# Side-chain swaps in a nanobody against an actinomycete CAP domain

The surface that this nanobody covered on its target, a CAP domain-containing protein from Actinomycetes, consisted mostly of loops bearing aromatic and acidic side chains, together with a short stretch of strand and some helical residues. All structures and outcomes described here were computed, and none was measured in an experiment.

Target sequence: MTSLEKQVFDNVNAQRTANGCAALVVDASLQKAAHDYAAEMVRTHNFSHTSASGKSPTDRVKDAGYTRGGVGENIAMGFEGDPNGVVNNATYGWMSSSGHRANILNCGYTRTGVGYDSGNIDPNYADGSWVQVFG

Starting nanobody: QVQLQESGGGLVQAGGSLRLSCAASGNPYYFPNMGWYRQAPGKEREFVAAIGLLGRTKYADSVKGRFTISRDNAKNTVYLQMNSLKPEDTAVYYCASIGGKYWGQGTQVTVSS

Predicted starting complex, target first:
């Protein structure tokens, strides 16, 4: 887990504990899947929960060795390398989007992985790629 | 339900200025990165400028020093200040969500010599 990935992880857990959920723990397979997918979205210029080769979040975590069911995923691009902004920006952060917030505050998740890549998903603007998977 | 609406285009003499606006409505998740593109008759659409959520900017070389992109996040509005306009800046200018699929209908800018 890189420094920026850890900062996203810490911001998400601060939100979870403030809202009555247990903190997530890092799972090695979820971490690999999230980290690799942040880089893959940059490489393929594809911003989607479905990869350029047609794989879902469930498929990608299984490919990384995750054997449990019930996977959620939040993705983002932008935020200029600011992990607090990705989670907490009042207008654009994951906590301000109902679907993304629902994943973060799903107390049934116990495991996570976080991915960041500094490259451009959009070739015209350098702004970064962010992934969090939950299990 | 995402909508981008450009305004501020028009006819201006070379050396003049115009300020374009792009009002964005709908889900703000689609607007962290916004930009301007332009298309002259018979040419492909080309990148002009982009702005990230925190104000980091990028410009095409042909407009650096003359154009300034800015944004007002409270209003979901992006601006393009165009100074020292040249006839080669004549084009339809489009607002776009960068990395997204959303484009405005365009606003005509015509720079006479």
């Amino acid at each position: 887990m890189t420094s920026l990935e850890k900062q996203v992880f810490d911001n998400v857990n601060a939100q979870r504990t403030a809202n009555g959920c247990a903190a997530l723990v890092v799972d090695a397979s979820l971490q690999k899947a999230a980290h690799d997918y942040a880089a893959e979205m940059v490489r393929t210029h594809n911003f989607s929960h479905t990869s350029a080769s047609g794989k879902s979040p469930t498929d990608r975590v299984k490919d990384a060795g995750y054997t449990r069911g019930g996977v959620g995923e939040n993705i983002a691009m932008g935020f200029e390398g600011d992990p607090n902004g990705v989670v907490n920006n009042a207008t654009y952060g994951w906590m301000s989007s109902s679907g993304h917030r629902a994943n973060i505050l799903n107390c049934g998740y116990t495991r996570t992985g976080v991915g960041y890549d500094s490259g451009n998903i959009d070739p015209n603007y350098a702004d970064g790629s962010w992934v969090q998977v939950f299990g | 339900q995402v909508q981008l609406q450009e305004s501020g285009g028009g006819l201006v003499q070379a050396g003049g200025s115009l300020r374009l606006s792009c009002a964005a409505s709908g889900n703000p998740y689609y607007f962290p990165n916004m930009g301007w593109y332009r298309q002259a008759p018979g040419k492909e659409r080309e990148f002009v400028a982009a702005i990230g959520l925190l104000g980091r900017t990028k410009y095409a070389d042909s407009v650096k020093g003359r154009f300034t992109i800015s944004r007002d996040n409270a209003k979901n509005t992006v601006y393009l200040q165009m100074n020292s306009l040249k006839p080669e800046d004549t084009a339809v200018y489009y607002c776009a969500s960068i990395g997204g699929k959303y484009w405005g209908q365009g606003t005509q800018v015509t720079v006479s010599s």

Residues are numbered sequentially along each chain, without an antibody numbering scheme. Each trial was built on, and compared with, the best design so far, called the template. Swaps always refer to the binder, and target residues are marked as such.

## Trial 1: I98V

Shortening CDR3 residue I98 to valine was predicted to be deleterious. The isoleucine had rested against target D122, whereas the variant could not be placed reliably on the target. The missing methyl group may have mattered for packing, but no contacts were available to confirm this. I98 was retained.

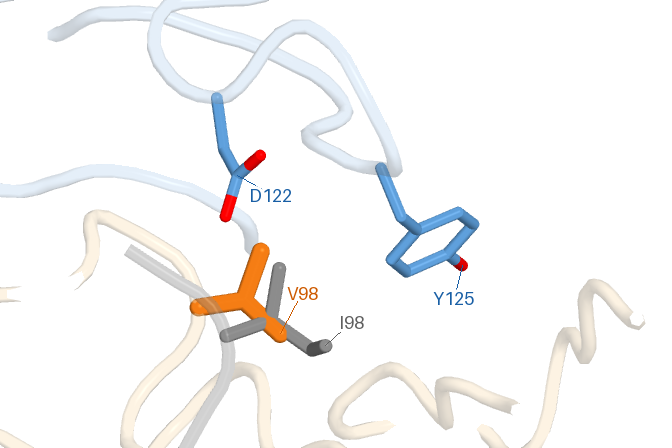
Close-up of I98V with target D122 and Y125, showing the old side chain in gray, the new one in orange and target residues in blue. Only one of the repeated predictions is pictured each time, with dashes for its possible hydrogen bonds; only those that persist from model to model count as bonds in the text.

## Trial 2: P28M

P28M, in CDR1, was predicted to stabilize the complex greatly. Methionine lay against target T91 and Y92, just as proline had, so new partners did not explain the gain. Its long, flexible side chain may have fitted the threonine and aromatic ring better, or removing proline may have relaxed the loop. This variant became the template.

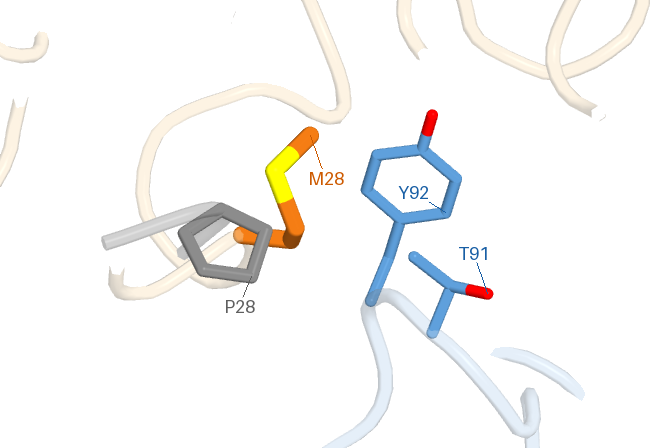
P28M beside target T91 and Y92.

## Trial 3: G55N

The CDR2 swap G55N was predicted to be neutral. Glycine and asparagine both hydrogen-bonded to target E80 through the backbone, an interaction that needs no particular side chain. The swap was not kept.

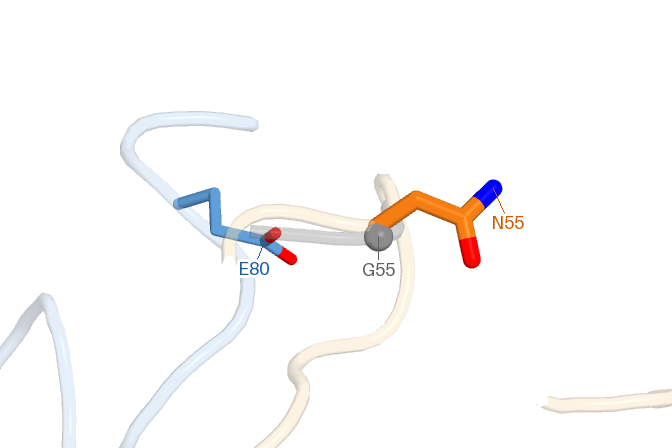
G55N beside target E80.

## Trial 4: N33L

With N33L in CDR1, the binder was predicted to bind much more weakly. Asparagine had touched target Y125 and A126 and hydrogen-bonded to the A126 backbone; the leucine variant had no dependable binding pose. Leucine is similar in size but lacks the amide, suggesting that the site needed a polar partner. N33 stayed.

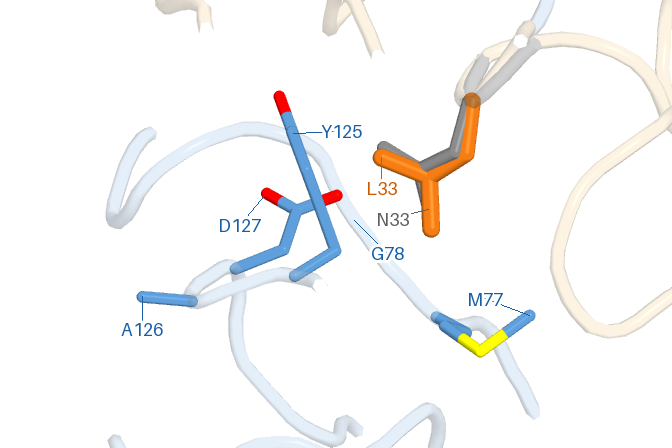
N33L with target M77, G78 and Y125 to D127.

## Trial 5: G99R

G99R, in CDR3, was expected to reduce affinity sharply. Arginine preserved glycine's backbone hydrogen bond to target D122, added one to the backbone of target H45, and leaned on target F47, M77 and D122. However, binder R56 and K58 lost hydrogen bonds to target Y125 and N124, respectively. Accommodating the bulky side chain may have shifted the binder at the expense of CDR2. The template was unchanged.

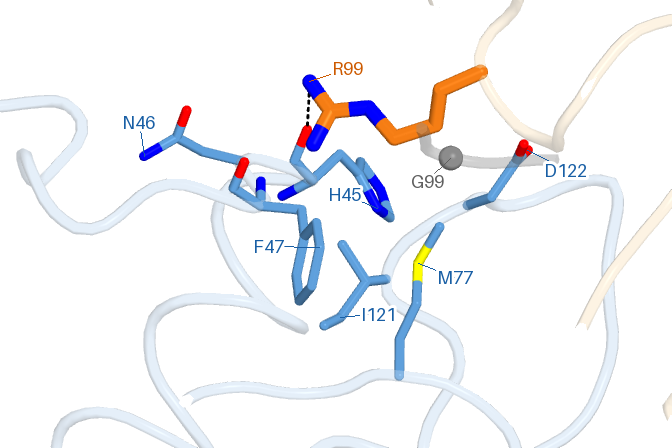
G99R among target H45, N46, F47, M77, I121 and D122.

## Trial 6: R56Y

Replacing CDR2 residue R56 with tyrosine was predicted to be strongly deleterious. Arginine had formed a salt bridge with target D127, lain against target E80, and made backbone hydrogen bonds to target E80 and Y125. The variant's placement was uncertain. Losing a positive charge between these acidic residues was a plausible cause, and R56 was kept.

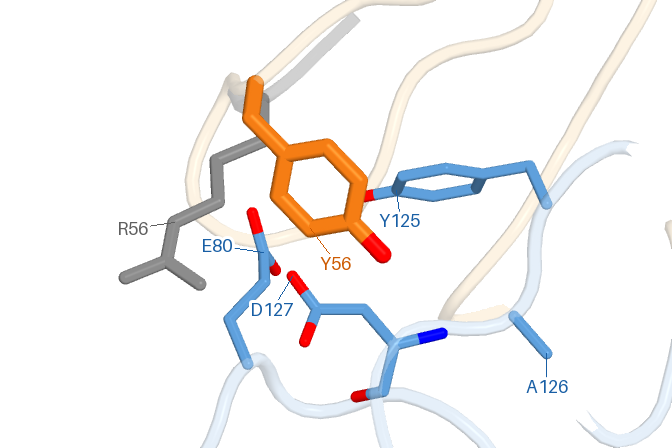
R56Y, laid onto the earlier design's pose, with target E80 and Y125 to D127.

## Trial 7: P32V+L54Y

Together, P32V in CDR1 and L54Y in CDR2 were expected to enhance affinity. Valine kept proline's contacts with target F79 and Y92 and also reached target G78. Tyrosine kept leucine's packing and backbone hydrogen bond with target E80, while adding contact with target F79 and D82 and a hydrogen bond to D82. Its ring and hydroxyl seemed suited to this mixed aromatic and acidic patch.

Elsewhere, binder Y29 left target F47, and binder G55 lost its bond to target E80. Neither swap was tested alone, so the credit belonged to the pair, and both entered the template.

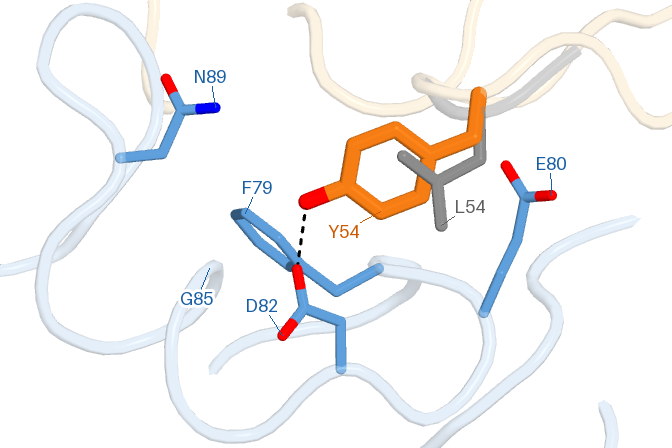
L54Y with target F79, E80, D82, G85 and N89.

## Trial 8: Y29R+G99N

Combining Y29R in CDR1 with G99N in CDR3 was predicted to destabilize the complex. Y29 had nestled against target A76, W94 and H100 and hydrogen-bonded to the backbone of target I75; arginine only grazed target Y92 and S97. N99 touched target M77 but lacked glycine's backbone bond to target D122, and binder N73 lost its packing against target Y92. Either swap could have been responsible, and neither was kept.

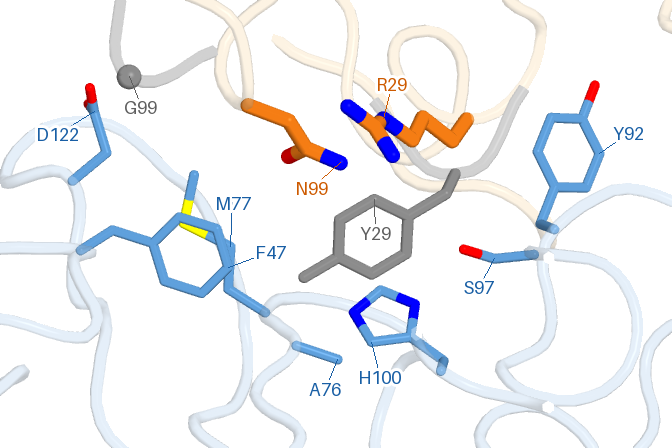
Y29R+G99N with target F47, A76, M77, Y92, S97, H100 and D122.

## Trial 9: A50F

A50F, in CDR2, was predicted to leave affinity essentially unchanged. Phenylalanine extended alanine's contact with target Y125 to target A126, while binder V32 lost touch with target G78. The ring evidently had room but brought no net benefit, so A50 remained.

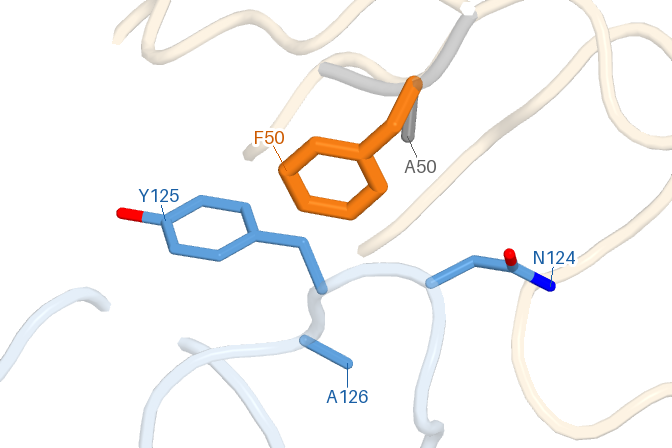
A50F beside target N124, Y125 and A126.

## Trial 10: L53P

The CDR2 variant L53P was predicted to bind more weakly. Proline still met target F79 and Y92 and also touched target E80, but leucine's backbone hydrogen bond to E80 disappeared. Proline has no amide hydrogen to donate, which may explain the decline. Binder G55 and R71 gained hydrogen bonds to target E80 and Y92, respectively, while binder V32 lost packing with target G78 and binder R56 with target D127. The swap was discarded.

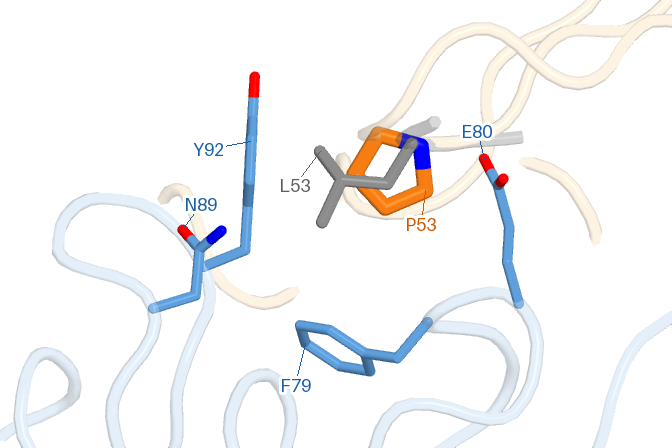
L53P with target F79, E80, N89 and Y92.

## Trial 11: Y29L+Y54D

Y29L+Y54D, spanning CDR1 and CDR2, was predicted to destabilize the complex severely. No trustworthy pose emerged. Leucine could not reproduce a hydroxyl bond from Y29 to the target I75 backbone, and aspartate put a negative charge where Y54 had met target F79, E80 and D82. Lost aromatic packing and charge repulsion were both plausible, but could not be separated. Both tyrosines stayed.

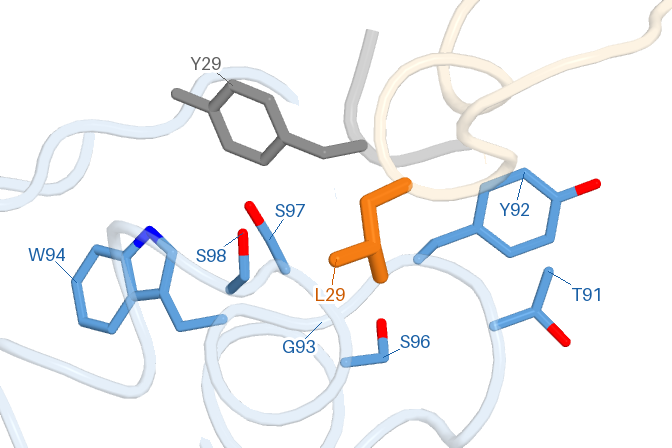
Y29L, laid onto the earlier design's pose, with target T91 to W94 and S96 to S98.

## Trial 12: G35Y

G35Y, in CDR1, was predicted to be beneficial. Glycine had made no persistent contact, whereas tyrosine settled against target D122 and Y125 and hydrogen-bonded to the Y125 backbone, probably filling unused space. Binder N33 regained its packing and hydrogen bond with target A126, binder I98 moved from target D122 to target F47, and binder R56 lost packing against target D127. The swap was carried forward.

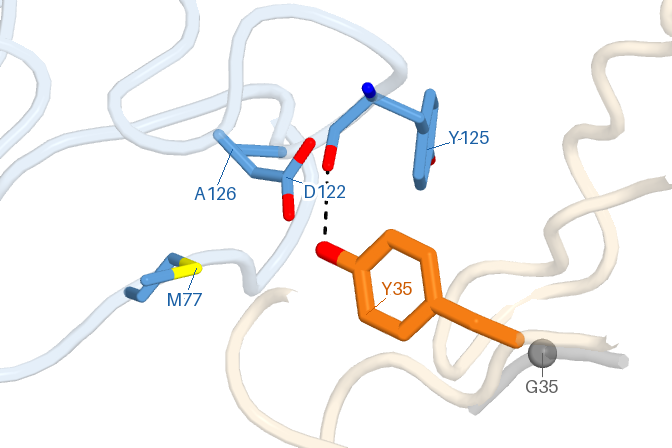
G35Y with target M77, D122, Y125 and A126.

## Trial 13: I51V

A neutral effect was predicted for I51V in CDR2. Both side chains made only marginal contact with target Y125, so trimming a methyl group presumably mattered little to the interface. I51 was retained.

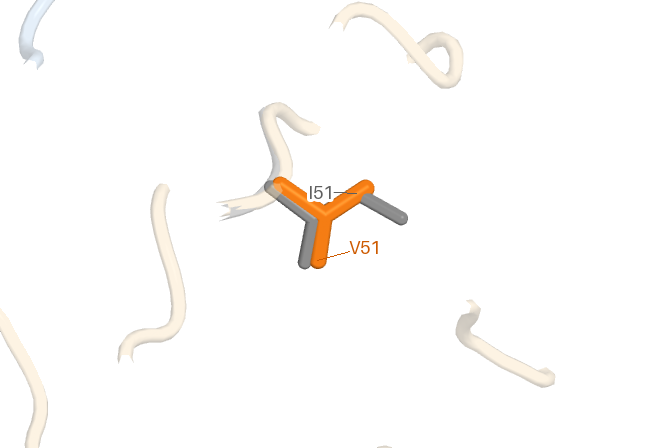
I51V, with no target residue close enough to be drawn.

## Trial 14: Y29L+Y35K

The CDR1 pair Y29L+Y35K was expected to reduce affinity substantially. Leucine touched target F79 and H100 but gave up tyrosine's contacts with target I75, A76 and W94, including the hydrogen bond. Lysine formed a salt bridge with target D122 but lost the packing and hydrogen bond with target Y125.

Binder R56 gained a backbone bond to target Y125, while binder K58 lost contact with that residue and binder N27 lost its hydrogen bond to target S97. The new salt bridge apparently could not offset these losses, although the blame could not be divided between the swaps. Neither was adopted.

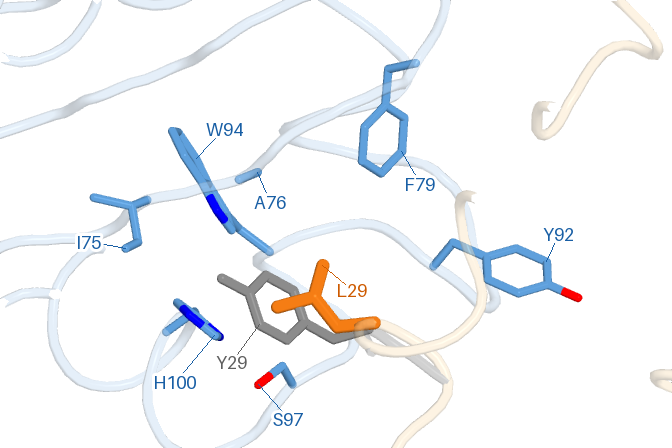
Y29L with target I75, A76, F79, Y92, W94, S97 and H100.

## Trial 15: F31Y

F31Y, in CDR1, was predicted to make little difference. Either ring merely brushed target Y92, and the hydroxyl found no target partner. Binder N27 lost its bond to target S97, and binder Y29 its packing against target A76 and W94, without an evident penalty. F31 remained.

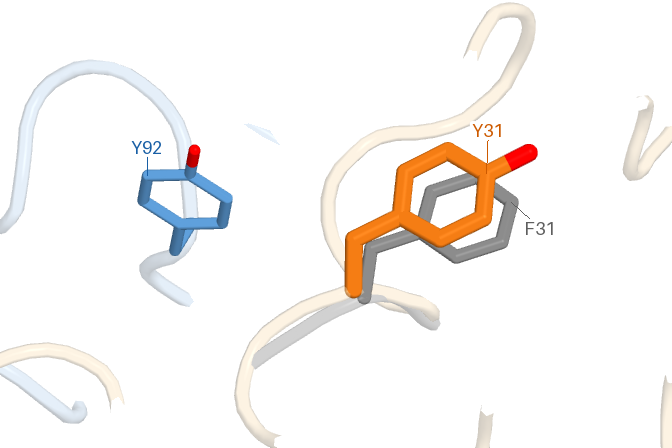
F31Y beside target Y92.

## The resulting design and the target's preferences

The best design carried P28M+P32V+G35Y+L54Y. Its interface was modelled with confidence, and it was predicted to bind far more tightly than the starting nanobody.

Final nanobody: QVQLQESGGGLVQAGGSLRLSCAASGNMYYFVNMYWYRQAPGKEREFVAAIGLYGRTKYADSVKGRFTISRDNAKNTVYLQMNSLKPEDTAVYYCASIGGKYWGQGTQVTVSS

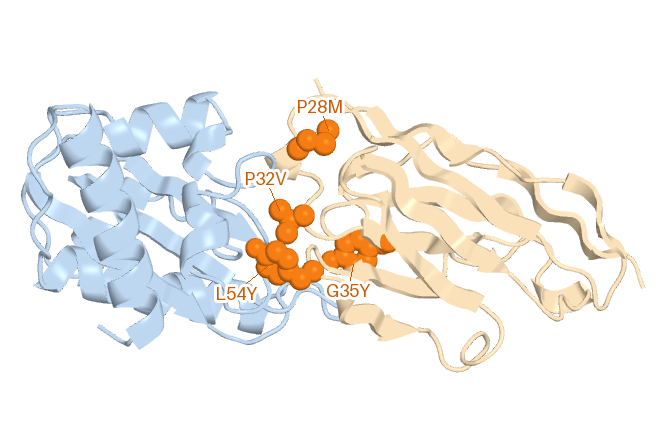
The final complex, with the target in pale blue, the binder in pale orange and side chains that differ from the start as orange spheres.

Around target F79, T91 and Y92, the predictions favored nonpolar binder side chains: methionine at 28, leucine at 53 and, as a pair with Y54, valine at 32. They favored tyrosines where a ring could pack and a hydrogen bond could form, at 35 against target D122 and Y125 and at 54 against target F79, E80 and D82. Y29, beside target I75, W94 and H100, fitted the same pattern, although it was only ever replaced alongside another swap.

The target loop from D122 to D127 also appeared to need polar partners, notably an amide at binder 33 and a positive charge at binder 56. In CDR3, I98 and the small G99 were best left alone, while the swaps tried at binder 31, 50, 51 and 55 made little difference. The predictions argued against leucine at 33, proline at 53, tyrosine at 56, valine at 98 and arginine at 99, and against combinations that removed the interface tyrosines. An added contact or salt bridge was not enough when established packing and backbone hydrogen bonds were lost with it.